A nanobody against a Selenomonadaceae beta-D-galactosidase

A phenylalanine on a loop, with charged residues for neighbours, marked the site where this nanobody met its target, a beta-D-galactosidase from Selenomonadaceae. However plausible they seem, the structures and binding effects here were all computed, and none was measured.

The target sequence: MVLGKIKEVSSGFTKFPEAIRKALFFLAEHNFNEMKDGTYPIDGKNSYAILQRYTTRLPESGKPEAHRQYVDIQYMVRGQEELGWCPLNPELIEVAPYDIDKDIVFYERLVPGSSVVLDEGTFAVLYPADVHRPCGSLDGKLAPVTKVVVKIAVDYIK

The starting nanobody: EVQVVESGGGLVQPGGSLRLSCAASGFTLSSSTQSLGWYRQAPGNQHERVAIIFSNGDIKYPDSVKGRFTISRDNAKNTGYLQMNSLKSEDTAVYYCATFKVVSRSYLEEYWGQGTQVTVSS

A model of the two together, with the target as the first chain:
């Protein structure tokens, strides 16, 4: 998992693969507060952005998840949430098997569980080995957020 | 109304058997789209999964119940089952059934019953 601030990407930081860098510039260039929820193309079917607005939920009410075909960039436009995390490991217990059509697997819990706060202007790059539990409330306070999730096909990153 | 309801709990002596049922209503319990799990919770403990049958047909049990518990389902009756044999006092708990369906790239649909008490005591 790689955490960063979107405003620091525009300073010419070049350590990300091209596909990730292109997606981060797309995030920096748009005013998502003025855009409607929906899916926006970045580079055909290889990368796209999903703009969504929702209310956070208690962290323990969600199931951790992972993806195999896509990398996530989760970017907080407005508000904040807890993002639970652990590395993919053999102690994880699937609650639903990998769904190839939706590119998702769900687990009972994080093992071991860590968390970070995703606040305004913060992004997280989540690779297939990054098990994550998004949408978590902070201090039991359910609150509205505006978040963009970029999907980048793993094969496109090569 | 969409729900799952457990039945078949009760008081049983050590070494005895019970069969729990999980009746689904308001939706179709289908082996191709739904996973079905049984969980238990004793007082002061976190819940423990004791059986699951995944939508792909795979079945898992923890070592604590393997060989004693058998999960199954009958799609025609829209009902899941947990056969519990060779019961021990440590199996005393409230037993819950749950169903799981992957709906989207970030949403797991879950239905949980209210639970049925199983007490293993001489």
């Amino acid at each position: 998992m790689v955490l960063g601030k979107i405003k620091e990407v525009s300073s010419g930081f070049t350590k990300f693969p091209e596909a990730i860098r292109k997606a981060l510039f797309f995030l920096a260039e748009h005013n998502f507060n003025e855009m409607k929820d929906g899916t926006y193309p970045i580079d055909g079917k290889n990368s796209y952005a999903i703009l969504q607005r929702y209310t956070t939920r208690l962290p323990e009410s969600g199931k951790p998840e992972a993806h195999r075909q896509y990398v996530d960039i989760q970017y907080m436009v407005r508000g904040q949430e807890e993002l639970g995390w652990c590395p993919l490991n053999p102690e994880l217990i699937e609650v639903a098997p990998y769904d190839i059509d939706k590119d998702i697997v769900f687990y009972e819990r994080l093992v071991p569980g860590s968390s970070v706060v995703l606040d305004e202007g913060t992004f997280a790059v989540l690779y297939p080995a990054d098990v994550h539990r998004p949408c978590g409330s902070l201090d039991g306070k359910l609150a509205p957020v505006t978040k963009v999730v970029v999907k980048i096909a793993v094969d496109y990153i090569k | 109304e969409v729900q799952v309801v457990e039945s078949g709990g009760g008081l049983v002596q050590p070494g005895g058997s019970l069969r729990l049922s999980c009746a689904a209503s308001g939706f179709t319990l289908s082996s191709s789209t739904q996973s079905l799990g049984w969980y238990r919770q004793a007082p002061g403990n976190q819940h423990e999964r004791v059986a699951i049958i995944f939508s792909n047909g795979d079945i898992k049990y923890p070592d604590s119940v393997k060989g004693r518990f058998t999960i199954s389902r009958d799609n025609a009756k829209n009902t899941g089952y947990l056969q519990m044999n060779s019961l021990k006092s440590e199996d005393t708990a409230v037993y819950y059934c749950a169903t799981f369906k992957v709906v989207s790239r970030s949403y797991l649909e879950e239905y949980w019953g209210q639970g049925t008490q199983v007490t293993v005591s001489s």

Numbering ran sequentially along each chain, with no antibody scheme. At the start, the binder's framework Y39 and R49 met target E108 through a hydrogen bond and a salt bridge, respectively, and R49 also bonded to the backbone of target E94. In CDR2, F54 lay against target E94, V95 and P97.

In CDR3, F100 rested on target V95, V102 on target D99 and F106, and L108 on target K63 and F106. Binder E110 formed a salt bridge with target K63, while binder R105 leaned on target K102, near the positive charge of K151. Each candidate was compared with the baseline, the best design up to that point.

We begin with S35L/F54Y/V103I, which left predicted affinity about level. In CDR1, L35 settled against target V95. Y54 gained a hydrogen bond to the target's E94 backbone, and I103 stayed peripheral. Binder Y39 and R49 lost their hydrogen bonds, however, so gains and losses may have cancelled.

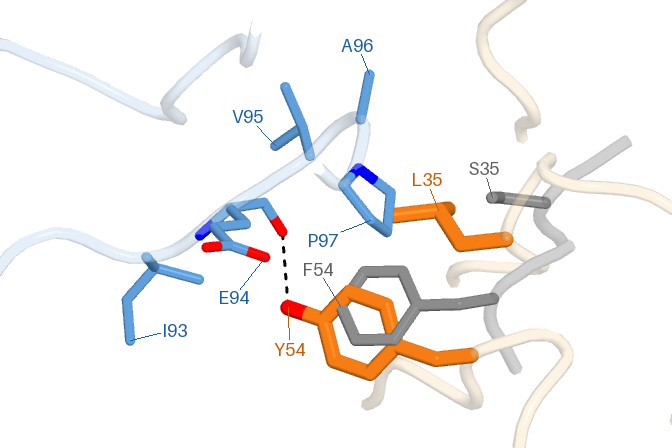
F54Y and S35L beside target I93 through P97, with old side chains gray, new ones orange and target residues blue. In every panel, a dashed line is a polar contact in that particular model; the text counts only contacts that most of the models share.

With V102L/R105Y/L108I, the modelled interface deteriorated sharply. The mutations replaced both CDR3 side chains resting on target F106, along with the arginine against target K102. No reliable pose emerged, and the blame could not be divided.

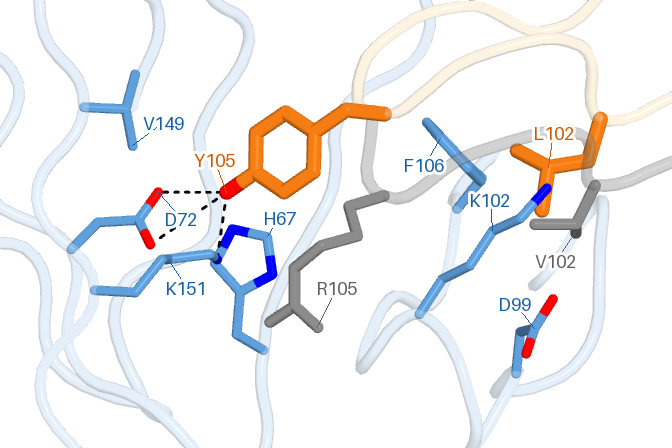
R105Y and V102L with target D99, K102, F106 and K151.

Next came I52W/S106Y, and predicted affinity fell steeply. Binder I52 had only grazed target V95, as S106 had grazed target E65, I104 and F106. Perhaps there was no room for large rings, but the candidate could not be placed firmly enough to tell.

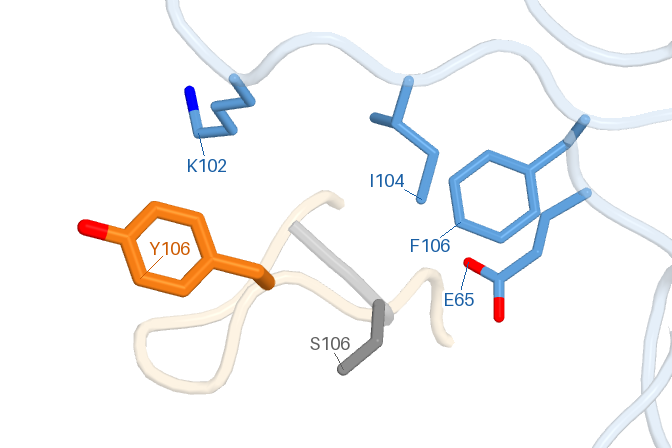
S106Y laid onto the earlier design's pose, near target E65, I104 and F106.

The single mutation V102A caused a large fall in predicted affinity. Valine had reached target D99 and F106, and without its two methyl groups the nanobody found no convincing position. That small piece of packing probably helped to seat CDR3.

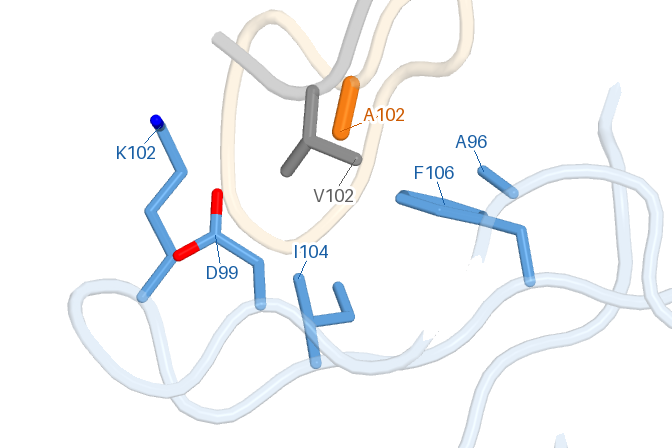
V102A among target D99, K102, I104 and F106.

N56V/L108M made the modelled interface deteriorate badly. Binder N56 had merely brushed target P97, whereas L108 had lain against target K63 and F106. Trading that branched leucine for flexible methionine was the likelier cause, though two mutations and an uncertain pose left the matter open.

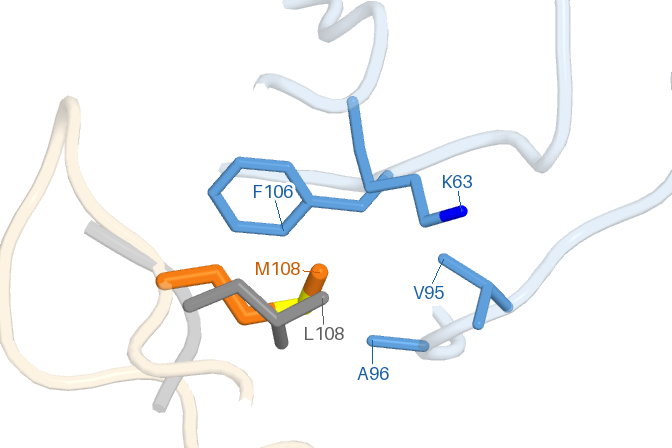
L108M beside target K63 and F106.

Predicted affinity fell with F54Y/Y107I/L108G. Y54 added its bond to the target's E94 backbone, and I107 remained marginal. Glycine gave up the leucine's packing on target K63 and F106, and binder V102 slipped off target D99. These losses apparently outweighed new contacts from binder I52 and F100.

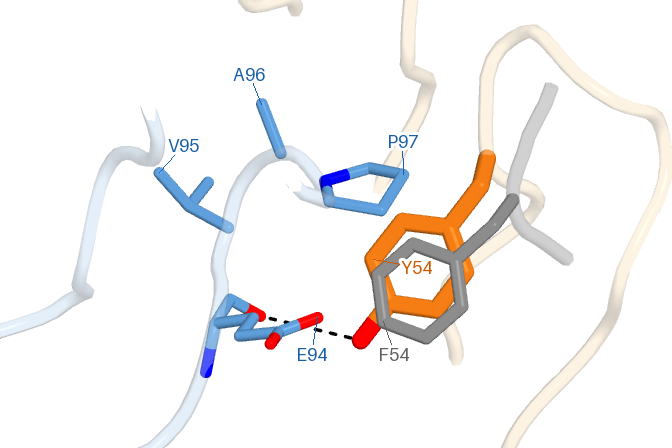
F54Y against target E94, V95, A96 and P97.

For F54Y/V102I/L108Y, the result was a steep fall in predicted affinity. Both aliphatic residues on target F106 had grown, which may have crowded the ring, although there was no trustworthy pose to inspect.

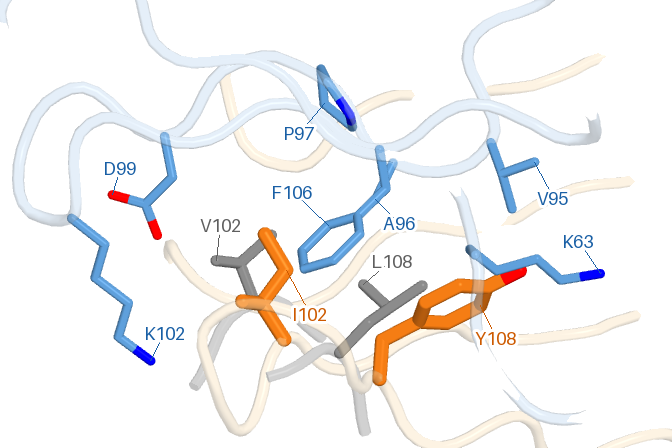
V102I and L108Y with target K63, D99 and F106.

With F54Y/S106D/Y107V, the modelled interface improved, and this candidate became the baseline. Y54 kept the ring's packing on target E94, V95 and P97 and added a hydrogen bond to the E94 backbone. V107, like the tyrosine before it, scarcely met target F106, while D106 put a negative charge near target E65. The new bond looked helpful, but F54Y had also appeared in candidates that gained nothing, so the credit belonged to the trio.

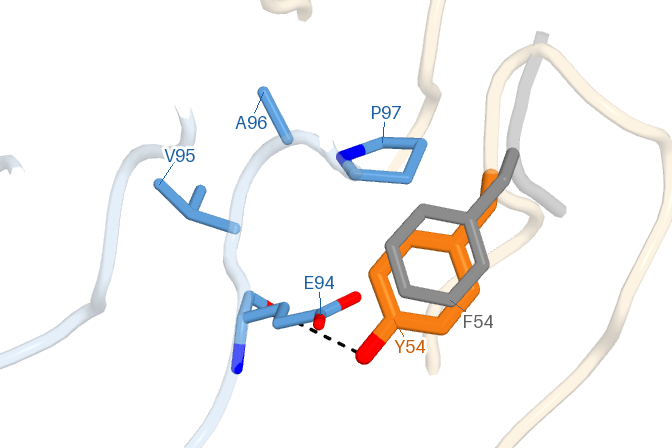
F54Y along the target loop from E94 to P97.

Y54M made little difference to predicted affinity. Methionine kept contact with target E94 and P97 but lost the hydrogen bond and the packing on V95. Binder I52 and N56 closed onto target V95 and P97, possibly compensating. The baseline kept its tyrosine.

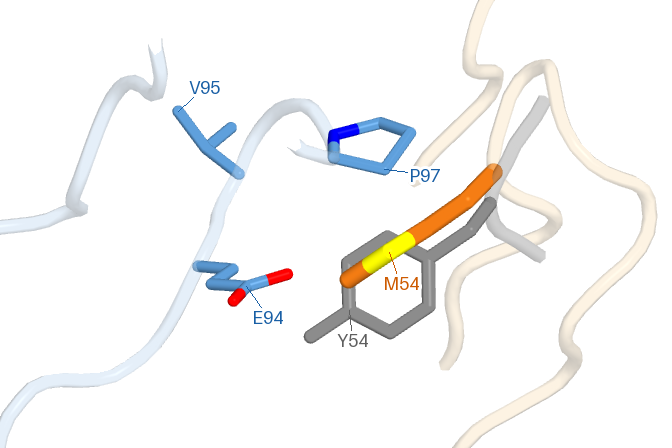
Y54M beside target E94, V95 and P97.

After Y54K/V107I/E110W, the modelled interface deteriorated severely, leaving no dependable pose. The candidate had surrendered both the ring on the target's E94 to P97 stretch and the acid paired with target K63. Either loss seemed more serious than the change at the peripheral binder position 107.

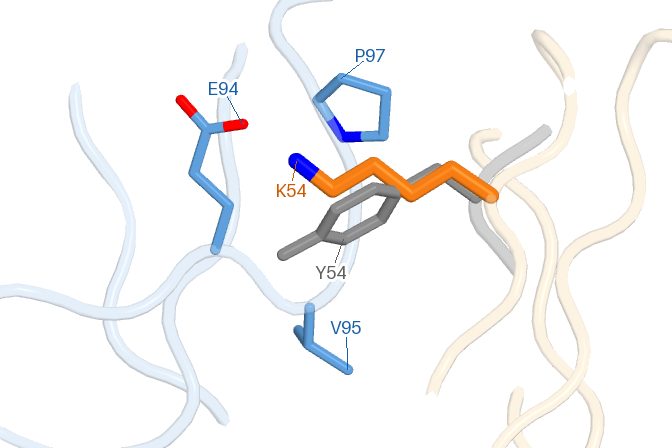
Y54K laid onto the earlier design's pose, with target E94, V95 and P97.

V102E sent predicted affinity far down. In the baseline, this valine touched target K102 and F106. A glutamate might have paired with the lysine, but no clear pose formed, suggesting that a charge was unwelcome between the aromatic ring and nearby target D99.

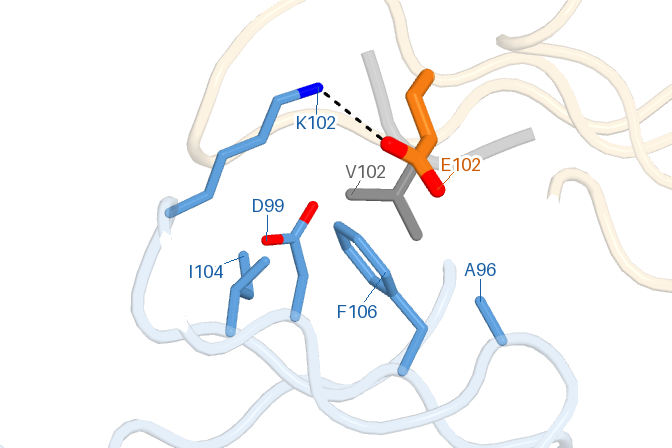
V102E near target D99, K102 and F106.

Under Y54R, predicted affinity fell sharply. The tyrosine's packing and backbone bond gave way to an unresolved pose, even with acidic target E94 nearby. Since phenylalanine, tyrosine and methionine had all been tolerated, this spot seemed to prefer an uncharged, largely hydrophobic side chain.

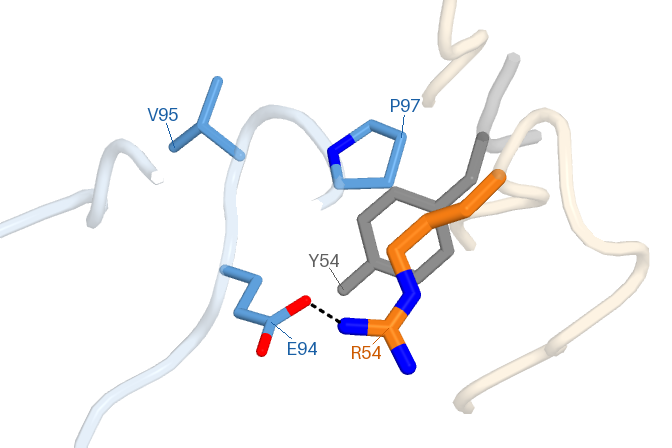
Y54R with target E94, V95 and P97.

Then came V107G, and predicted affinity rose, making it the new baseline. Neither residue did more than graze target F106, but binder D106 no longer sat close to target E65. Glycine's flexible backbone may have let the loop ease that repulsion.

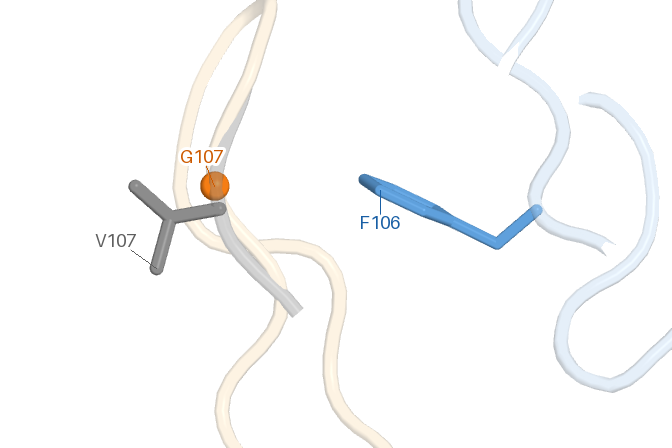
V107G beside target F106.

R105Y left the modelled interface about as good as before. The arginine had by now been bonding to target Y48 and leaning on K102. Tyrosine instead lay against target I50 and K151 and hydrogen-bonded to Q52. It looked like an even trade, and the baseline stood.

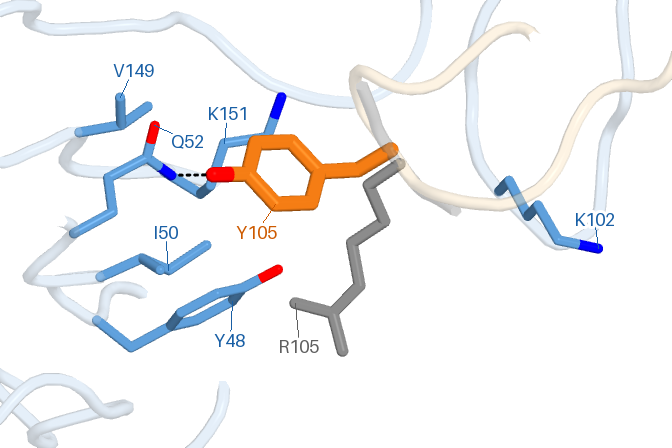
R105Y among target Y48, I50, Q52, K102 and K151.

Predicted affinity held roughly steady with S55N. Neither side chain at this CDR2 position made lasting contact with the target, and the serine stayed.

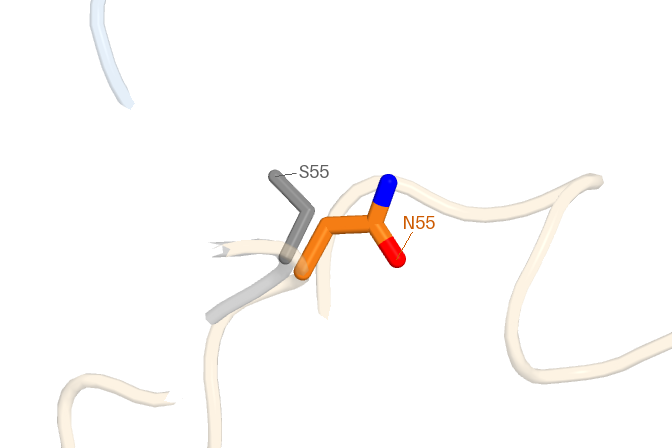
S55N, with no target residue close enough to be drawn.

F100Y/G107E/L108F brought a severe deterioration of the modelled interface. It added a hydroxyl to the ring on target V95, replaced the flexible glycine with an acid, and enlarged the residue on target K63 and F106. Without a credible pose, any of these could have been responsible.

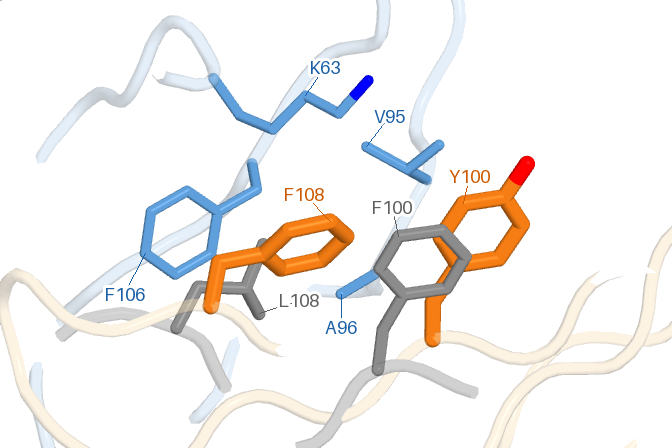
L108F and F100Y with target K63, V95, A96 and F106.

With I52L/F100I, predicted affinity fell a long way. L52 stayed at the margin, as isoleucine had, while I100 only skimmed target V95, where phenylalanine had packed. Binder E110 also lost its packing on target K63. The missing ring was a reasonable suspect, though that mutation was never tested alone.

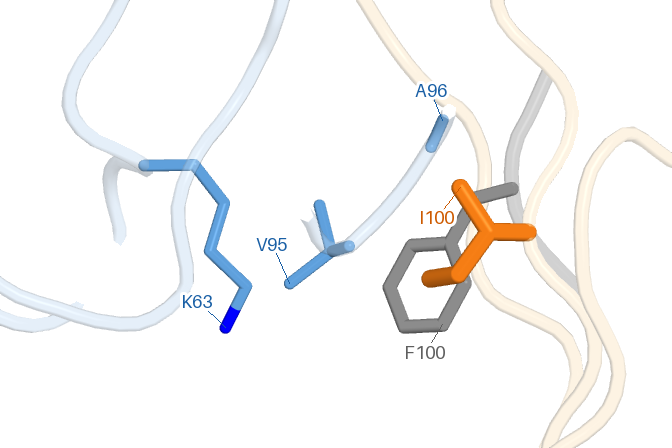
F100I near target K63, V95 and A96.

Q34N/R105Y improved the modelled interface, and both mutations were kept. Y105 again met target I50, K151 and Q52, while N34 in CDR1 lightly brushed target D99 as well as A96 and P97. Because R105Y alone had changed little, Q34N evidently mattered, by itself or through the pairing, but its faint contacts did not explain why.

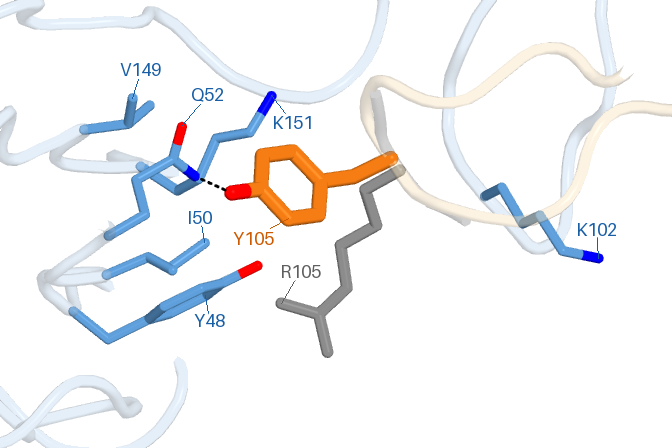
R105Y with target Y48, I50, Q52 and K151.

That candidate was the best overall, with predicted affinity far above the start and a confidently modelled interface. Relative to the starting nanobody, it carried Q34N/F54Y/R105Y/S106D/Y107G.

Its sequence: EVQVVESGGGLVQPGGSLRLSCAASGFTLSSSTNSLGWYRQAPGNQHERVAIIYSNGDIKYPDSVKGRFTISRDNAKNTGYLQMNSLKSEDTAVYYCATFKVVSYDGLEEYWGQGTQVTVSS

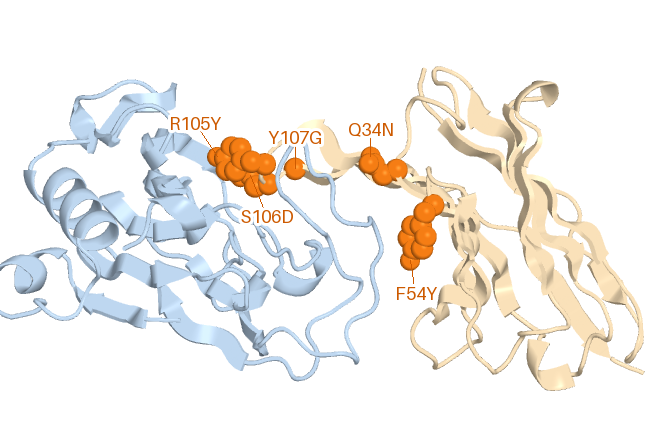
The whole final complex, target pale blue and binder pale orange, with side chains that differ from the start as orange spheres.

So what did this target want? Around target F106, the predictions favored medium-sized aliphatic side chains, the binder's V102 and L108. Along target E94 to P97, they favored the binder's F100 ring and an uncharged packing residue at position 54, where tyrosine could also bond to the backbone. In the final model, binder S35 and I52 added a backbone bond and packing at target V95. Binder Y39 and R49 held target E108, and binder E110 lay against target K63. The predictions also favored glycine at binder position 107, and tyrosine at 105 when accompanied by N34.

The clearest things to avoid in the binder were alanine or glutamate at 102 and arginine at 54, each of which lowered predicted affinity by itself. Every candidate that replaced I52, F100, L108 or E110 also fared worse, though always alongside other mutations, so those warnings were less certain.